# Designing a helical minibinder against TrbM

Our target is the conjugal transfer protein TrbM from Morganellaceae, and our binder is an 84-residue minibinder.

Target sequence: MNRLLFTLFTMLTGLSFYASAEDELTGDTKLACEAILCLSTNTRPTECAPSIRKFFSIHASKPWKTIQERKKFLSLCPSSKDKGMPEYKDLLANNAEKCSPDELNRYLFERKTRRVNNKQVFYYRISNKLPSYCDVFYNHEYNDSKPRYVGSDEWIESYLWENNKGQYGHWK

Starting binder: QDDAKEELEQLLNQFERLFQKLLEFMEEEEEEEGVSRDERRRRRKRLIRIAQKILEGLAEAVEKKKKKKEEEGEEEEEEEEEEQ

The starting binder lays two helices against TrbM. Helix 1 runs across target K30, E34 and L37 toward the loop holding T43 and P45. Helix 2 meets target C33, I36, M85 and Y88, with the acidic D82, E141 and D144 nearby.

Nothing here is measured: all structures and effects on binding come from prediction. Each trial makes one or more swaps in the binder and is compared with the baseline, the best design so far.

## Trial 1: R43W

The R43W variant looks like a much worse binder than the baseline in the prediction. Binder R43, on helix 2, lies against target D144. Tryptophan keeps that contact and adds a hydrogen bond, but binder E29 loses its hydrogen bond to target T43. A bulky neutral ring may suit this acidic spot less well than a flexible, positive arginine.

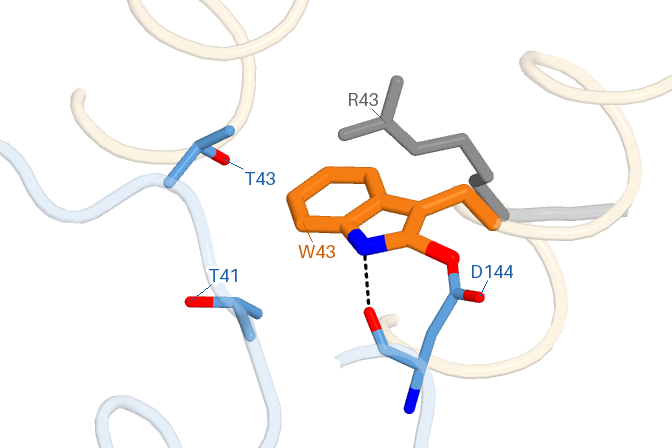
R43W beside target T41, T43 and D144, with the old side chain gray, the new one orange and the target's residues blue. Throughout, dashed lines are the polar contacts of just the one model drawn; the text counts only contacts that most of the models share.

## Trial 2: L18F/L22R/R44L/L47E

In our computational screen, L18F/L22R/R44L/L47E is predicted to weaken binding severely. The complex can no longer be modelled reliably, so there are no new contacts to read. In the baseline, binder L18 and L22 cover target L37, binder L47 grazes it, and binder R44 has no stable partner. Crowding a hydrophobic patch while adding charges around it is a plausible cause, though no single swap can be blamed.

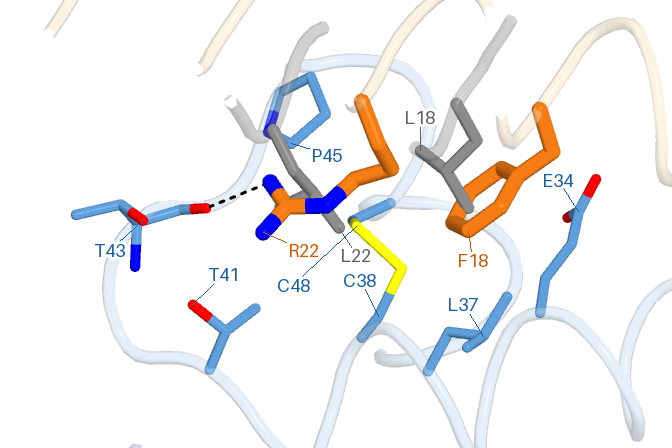
L18F and L22R near target E34, L37, C38 and P45.

## Trial 3: E9A

In the E9A variant, predicted recognition of the target is intact. Binder E9, on helix 1, rests against target S16, and alanine gives up that contact, which appears dispensable. With no gain, the baseline keeps E9.

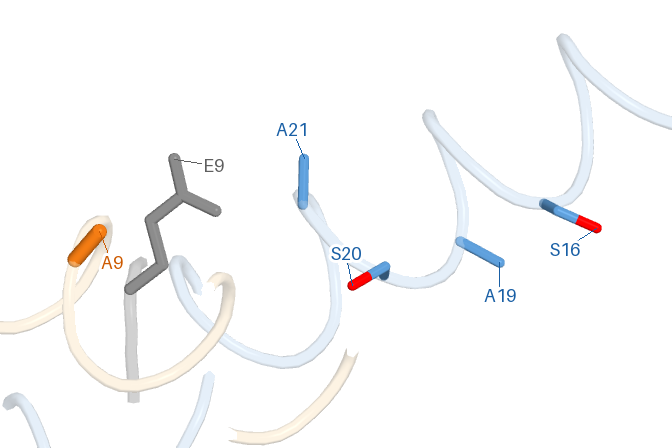
E9A near target S16, A19, S20 and A21.

## Trial 4: I50Y

A quick computational pass on I50Y suggests that it hurts binding. Binder I50, on helix 2, sits in a hydrophobic pocket formed by target I36, M85, Y88 and Y142. Tyrosine keeps these neighbours, reaches target L37 and hydrogen-bonds to the backbone of I36. However, the binder moves, and its R46 and R49 lose close contact with target D144 and Y142, respectively. Accommodating the hydroxyl-tipped ring may cost more than the new bond returns.

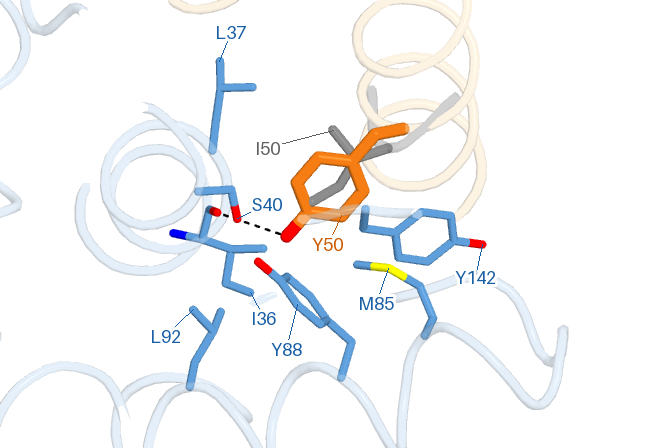
I50Y among target I36, L37, M85, Y88 and Y142.

## Trial 5: R44L

The modelled R44L variant looks like neither a better nor a worse binder than the baseline. Neither side chain at this helix 2 position holds on to the target. The binder settles differently, its R46 gaining a hydrogen bond to the backbone of target N143 and its L12 leaving target L12. The swap is not kept, and on its own it does not account for trial 2.

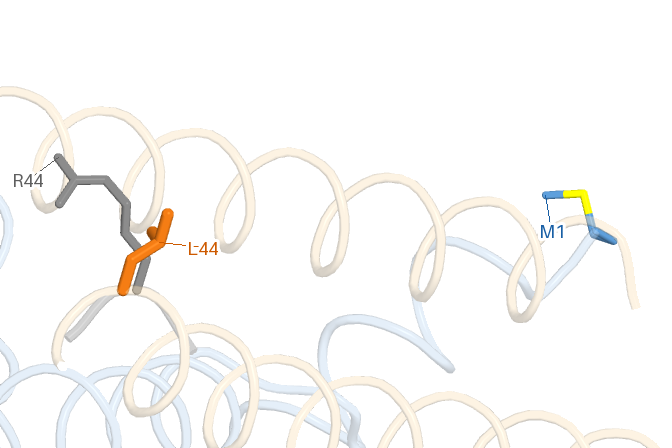
R44L with target M1.

## Trial 6: Q14R

Our screen predicts that Q14R greatly weakens binding. Binder Q14, on helix 1, lies along target K30. Arginine stays there and adds a salt bridge to target E34, while the binder shifts and its L12 again leaves target L12. These contacts do not explain so large a drop, although a positive charge beside K30 may be unfavorable.

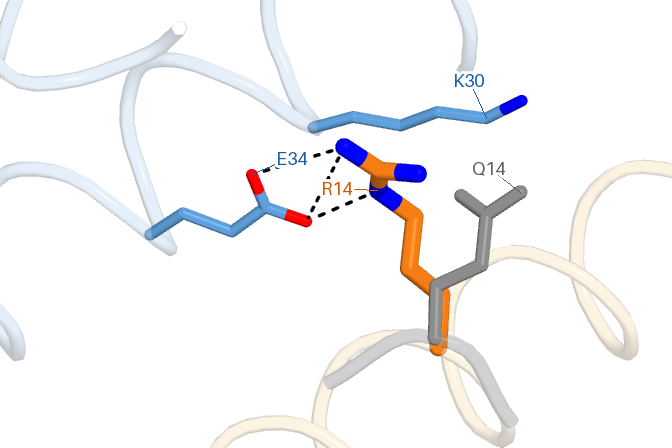
Q14R beside target K30 and E34, with the old binder laid onto the new pose.

## Trial 7: A61R

In the A61R variant, recognition of the target is predicted to be poorer. Binder A61, on helix 2, touches target P78, and so does the arginine. With no new partner for its charge, the long side chain may simply be awkward where a methyl group fits.

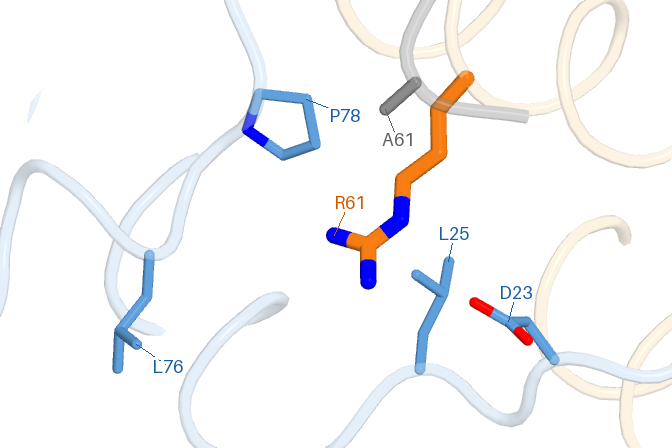
A61R near target D23, L25, L76 and P78.

## Trial 8: L22F/R40K/R44K/R49E

On a quick computational pass, L22F/R40K/R44K/R49E seems to hurt binding. Phenylalanine at binder position 22 keeps target L37 and P45 and extends to C38, T41 and C48. Binder positions 40 and 44 stay clear of the target. R49E turns a salt bridge with target E141 into a meeting of negative charges, and binder E29 loses its hydrogen bond to target T43. Repulsion is a likely contributor, but the swaps are not tested separately.

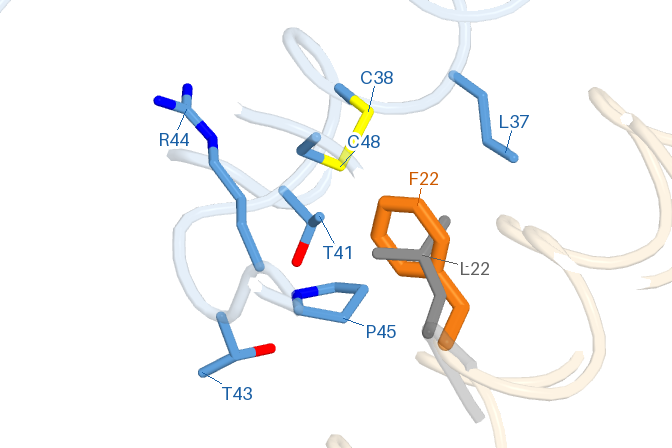
L22F among target L37, C38, T41, P45 and C48.

## Trial 9: A61D

The A61D variant looks like a far worse binder than the baseline in the prediction. Aspartate still meets target P78, but the binder moves much as in trial 5, a rearrangement that was harmless there. Since both charges fare badly at position 61, the nonpolar proline ring probably prefers a small, uncharged neighbour.

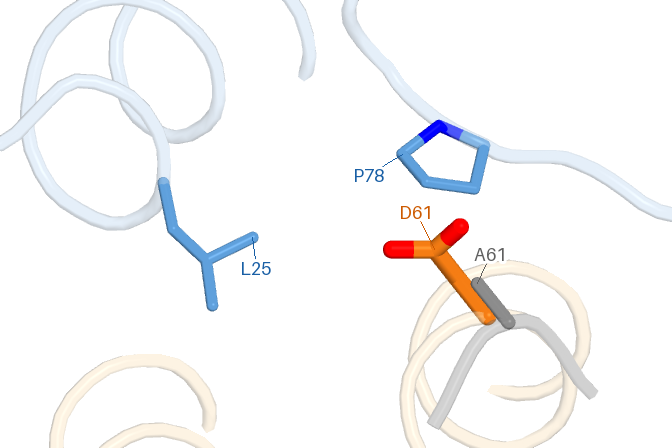
A61D beside target L25 and P78.

## Trial 10: F25Q

In our computational screen, F25Q is predicted to strengthen binding. Binder F25, on helix 1, lies over target T43 and P45. Glutamine keeps both contacts, and a shift of the binder lets its E29 nestle against T43. A slimmer, polar side chain may suit this partly polar loop better than a rigid ring. The variant becomes the baseline.

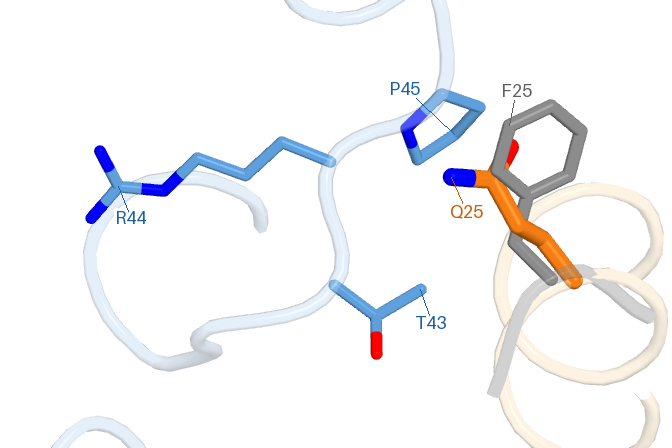
F25Q beside target T43, R44 and P45, with the old binder laid onto the new pose.

## Trial 11: L18I/I54V/L58R/E79R

In the L18I/I54V/L58R/E79R variant, predicted recognition is much poorer. Binder position 18 loses target L37, and the shorter valine at 54 trades target C33, I36 and L37 for C77. Arginine at 58 leaves target C33 and hydrogen-bonds to the backbone of D23, while position 79 stays off the target. Binder L11 and I50 also lose target K30 and M85, respectively. Together, the swaps seem to loosen the hydrophobic centre of the interface.

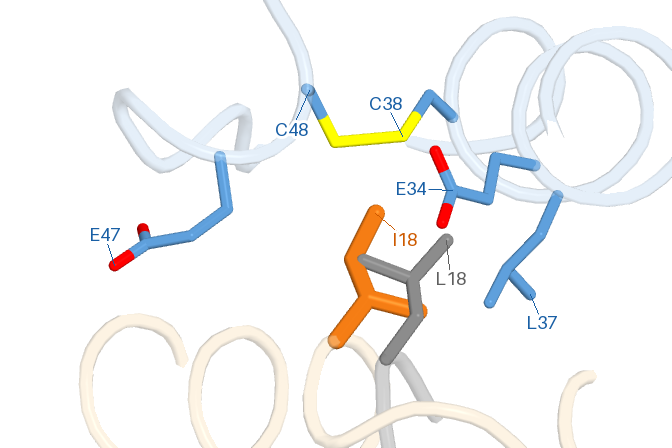
L18I near target E34, L37, C38 and E47, with the old binder laid onto the new pose.

## Trial 12: L22I

A quick computational pass on L22I suggests that it is binding-neutral. Isoleucine keeps the leucine's contacts with target L37, T41 and P45 and adds T43 and C48, while binder E29 fits less closely against T43. This spot apparently accepts either aliphatic shape, and the baseline stays.

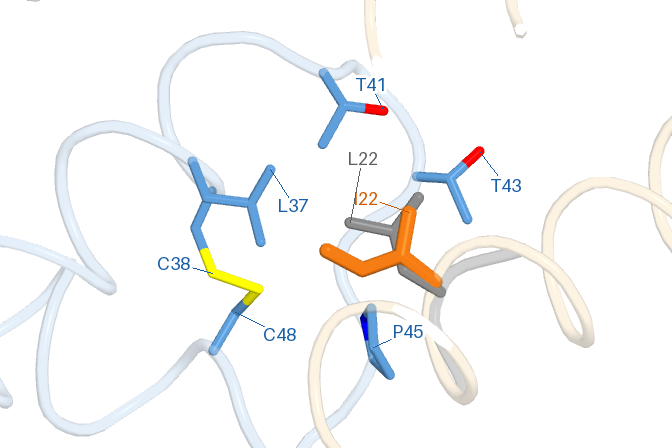
L22I among target L37, T41, T43, P45 and C48, with the old binder laid onto the new pose.

## Trial 13: L11I/K21R/L22I/I50L

The modelled L11I/K21R/L22I/I50L variant looks like a better binder than the baseline. Binder position 11 extends its contact from target K30 to T26 and T29. Arginine at 21 forms a salt bridge with target E47, which the lysine only touched, and leans on P45. Position 22 keeps its partners, and leucine at 50 adds target L37 to its pocket contacts.

Closer hydrophobic fit and the new charge pair could both help. L22I was neutral alone, but the gain cannot be assigned to any one swap. All four enter the baseline.

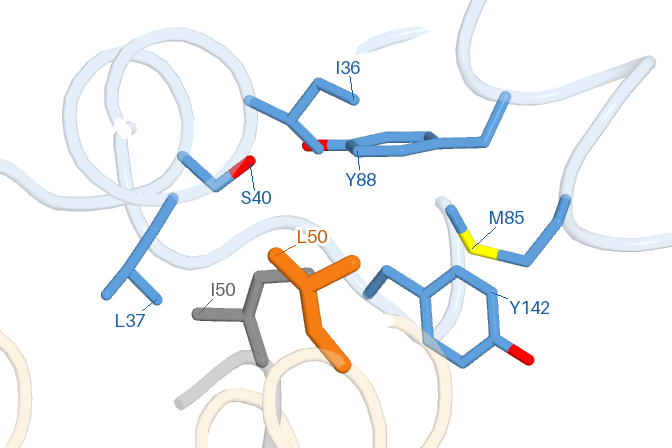
I50L among target I36, L37, M85, Y88 and Y142.

## Trial 14: R46K/Q52K/L58I/K64E

Our screen predicts that R46K/Q52K/L58I/K64E leaves binding about unchanged. On helix 2, lysine at 46 keeps the contact with target E141 and the hydrogen bond to the N143 backbone, but loses the salt bridge to D144. Isoleucine at 58 holds target C33 and releases P78, while positions 52 and 64 have no lasting partners. Preserving charge at 46 and hydrophobicity at 58 may be enough. The set is not adopted.

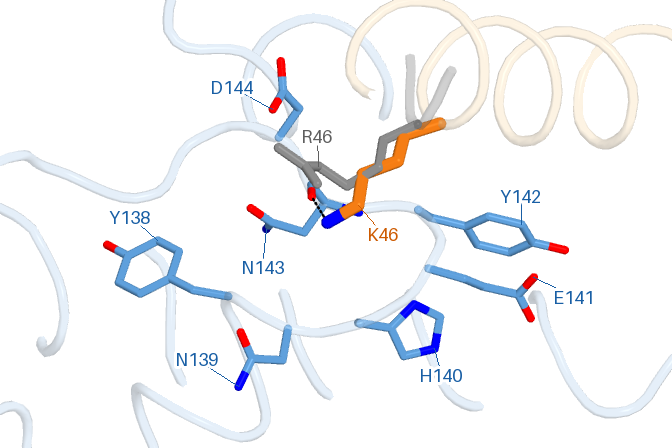
R46K beside target E141, Y142, N143 and D144.

## Trial 15: L55M

In the L55M variant, predicted recognition of the target is intact. Binder L55, on helix 2, touched target L8 in the starting design, but now neither leucine nor methionine makes a persistent contact. A conservative swap here has little to alter, and L55 stays.

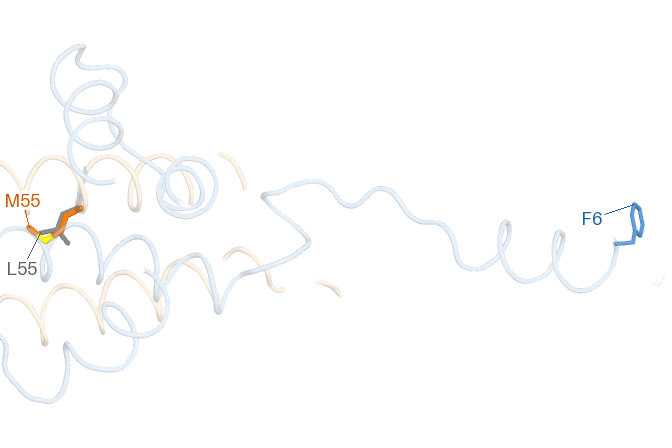
L55M with target F6.

## Trial 16: L18I/Q25L/I54Y/E63L

On a quick computational pass, L18I/Q25L/I54Y/E63L seems to hurt binding badly. Binder position 18 loses target C38, and the large tyrosine at 54 exchanges target I36 for C77. Leucine at 25 keeps target T43 and P45, and position 63 remains out of contact. Like trial 11, this set changes both L18 and I54, which suggests that shape matters at one or both without telling us which.

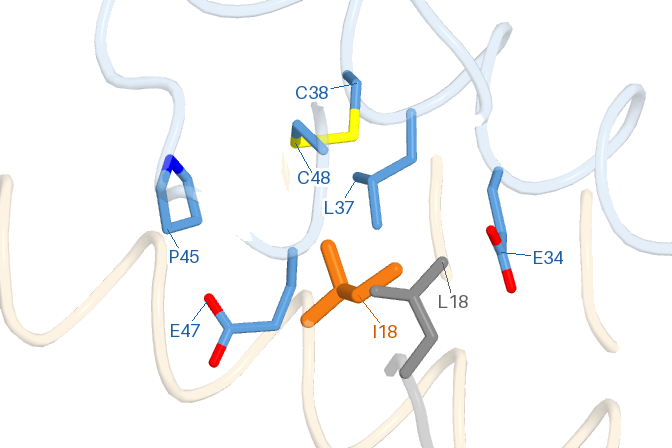
L18I near target E34, L37, C38 and E47.

## Trial 17: E16Q/F19D/L50F/K65P

The E16Q/F19D/L50F/K65P variant looks no better and no worse than the baseline in the prediction. Aspartate at binder position 19 only brushes target L37, where phenylalanine lay against it. Positions 16 and 65 have little or no contact before or after. Phenylalanine at 50 keeps the pocket contacts and adds target S40, though binder R46 loses its hydrogen bond to the target N143 backbone. The pocket can evidently take a ring, so tyrosine's hydroxyl may have been the difficulty in trial 4, although the surrounding sequence differs. The baseline stands.

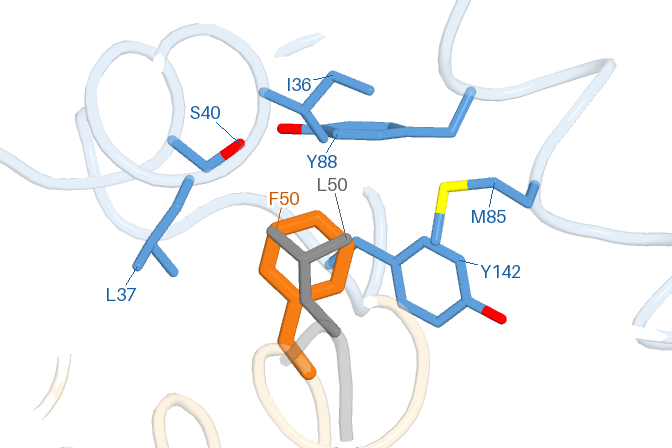
L50F among target I36, L37, S40, M85, Y88 and Y142.

## Trial 18: F19Q

In our computational screen, F19Q is predicted to leave binding essentially unchanged. Glutamine only skims target L37, while binder L47 moves onto L37 and away from target S40, T41 and D144. With trial 17, this suggests that position 19 is peripheral and that its neighbours can cover L37. The swap is not kept.

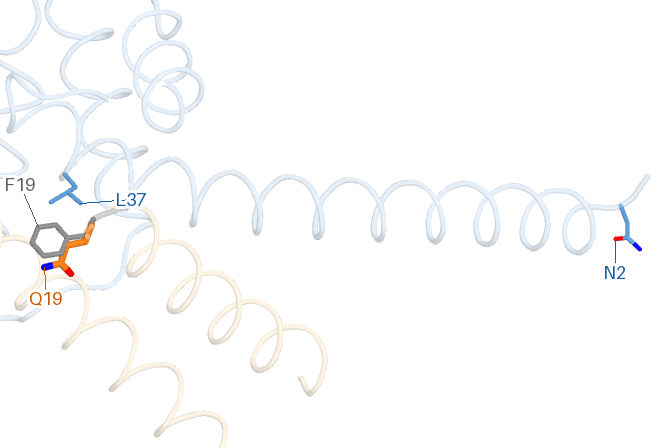
F19Q near target N2 and L37.

## What this target wants

The best design is the trial 13 variant, carrying L11I/K21R/L22I/F25Q/I50L. It is predicted to bind far better than the starting design, with a confidently modelled interface.

Final binder: QDDAKEELEQILNQFERLFQRILEQMEEEEEEEGVSRDERRRRRKRLIRLAQKILEGLAEAVEKKKKKKEEEGEEEEEEEEEEQ

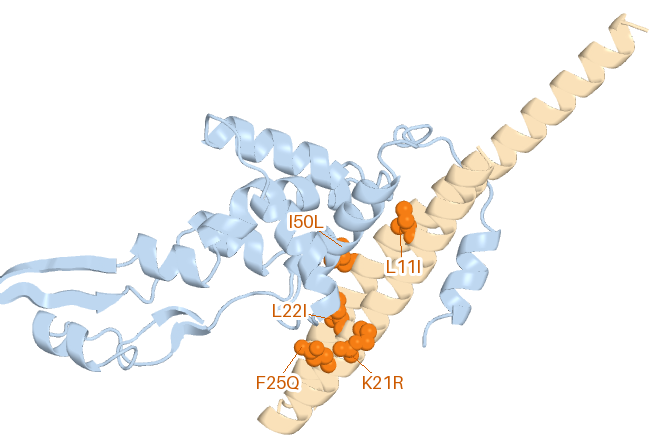
The whole final complex, with the target pale blue, the binder pale orange and the side chains that differ from the start as orange spheres.

The predictions favor a hydrophobic centre. Binder F15, L18, I22, I54 and L58 cover the target surface around C33, I36 and L37, while L50 fills the pocket beside target M85, Y88 and Y142. Positions 22 and 50 allow some variation among nonpolar side chains. L18 and I54 are best retained, although they were only changed in groups.

Around that centre, the predictions favor positive binder residues facing the target's acids: R21 with E47, R43 and R46 with D144, R49 with E141, and K53 with D82. At the edges, binder Q25 and E29 suit the target's T43 loop, I11 lies against target T26, T29 and K30, and a small A61 fits beside target P78. Binder positions 9, 19, 44 and 55 tolerate the swaps tried.

The predictions argue against arginine at 14, tryptophan at 43, tyrosine at 50 and either charge at 61. Less certainly, they disfavor an acid at 49 and new charges in the hydrophobic centre. An added hydrogen bond or salt bridge does not by itself improve predicted binding here, so judge each one by how the rest of the interface fits around it.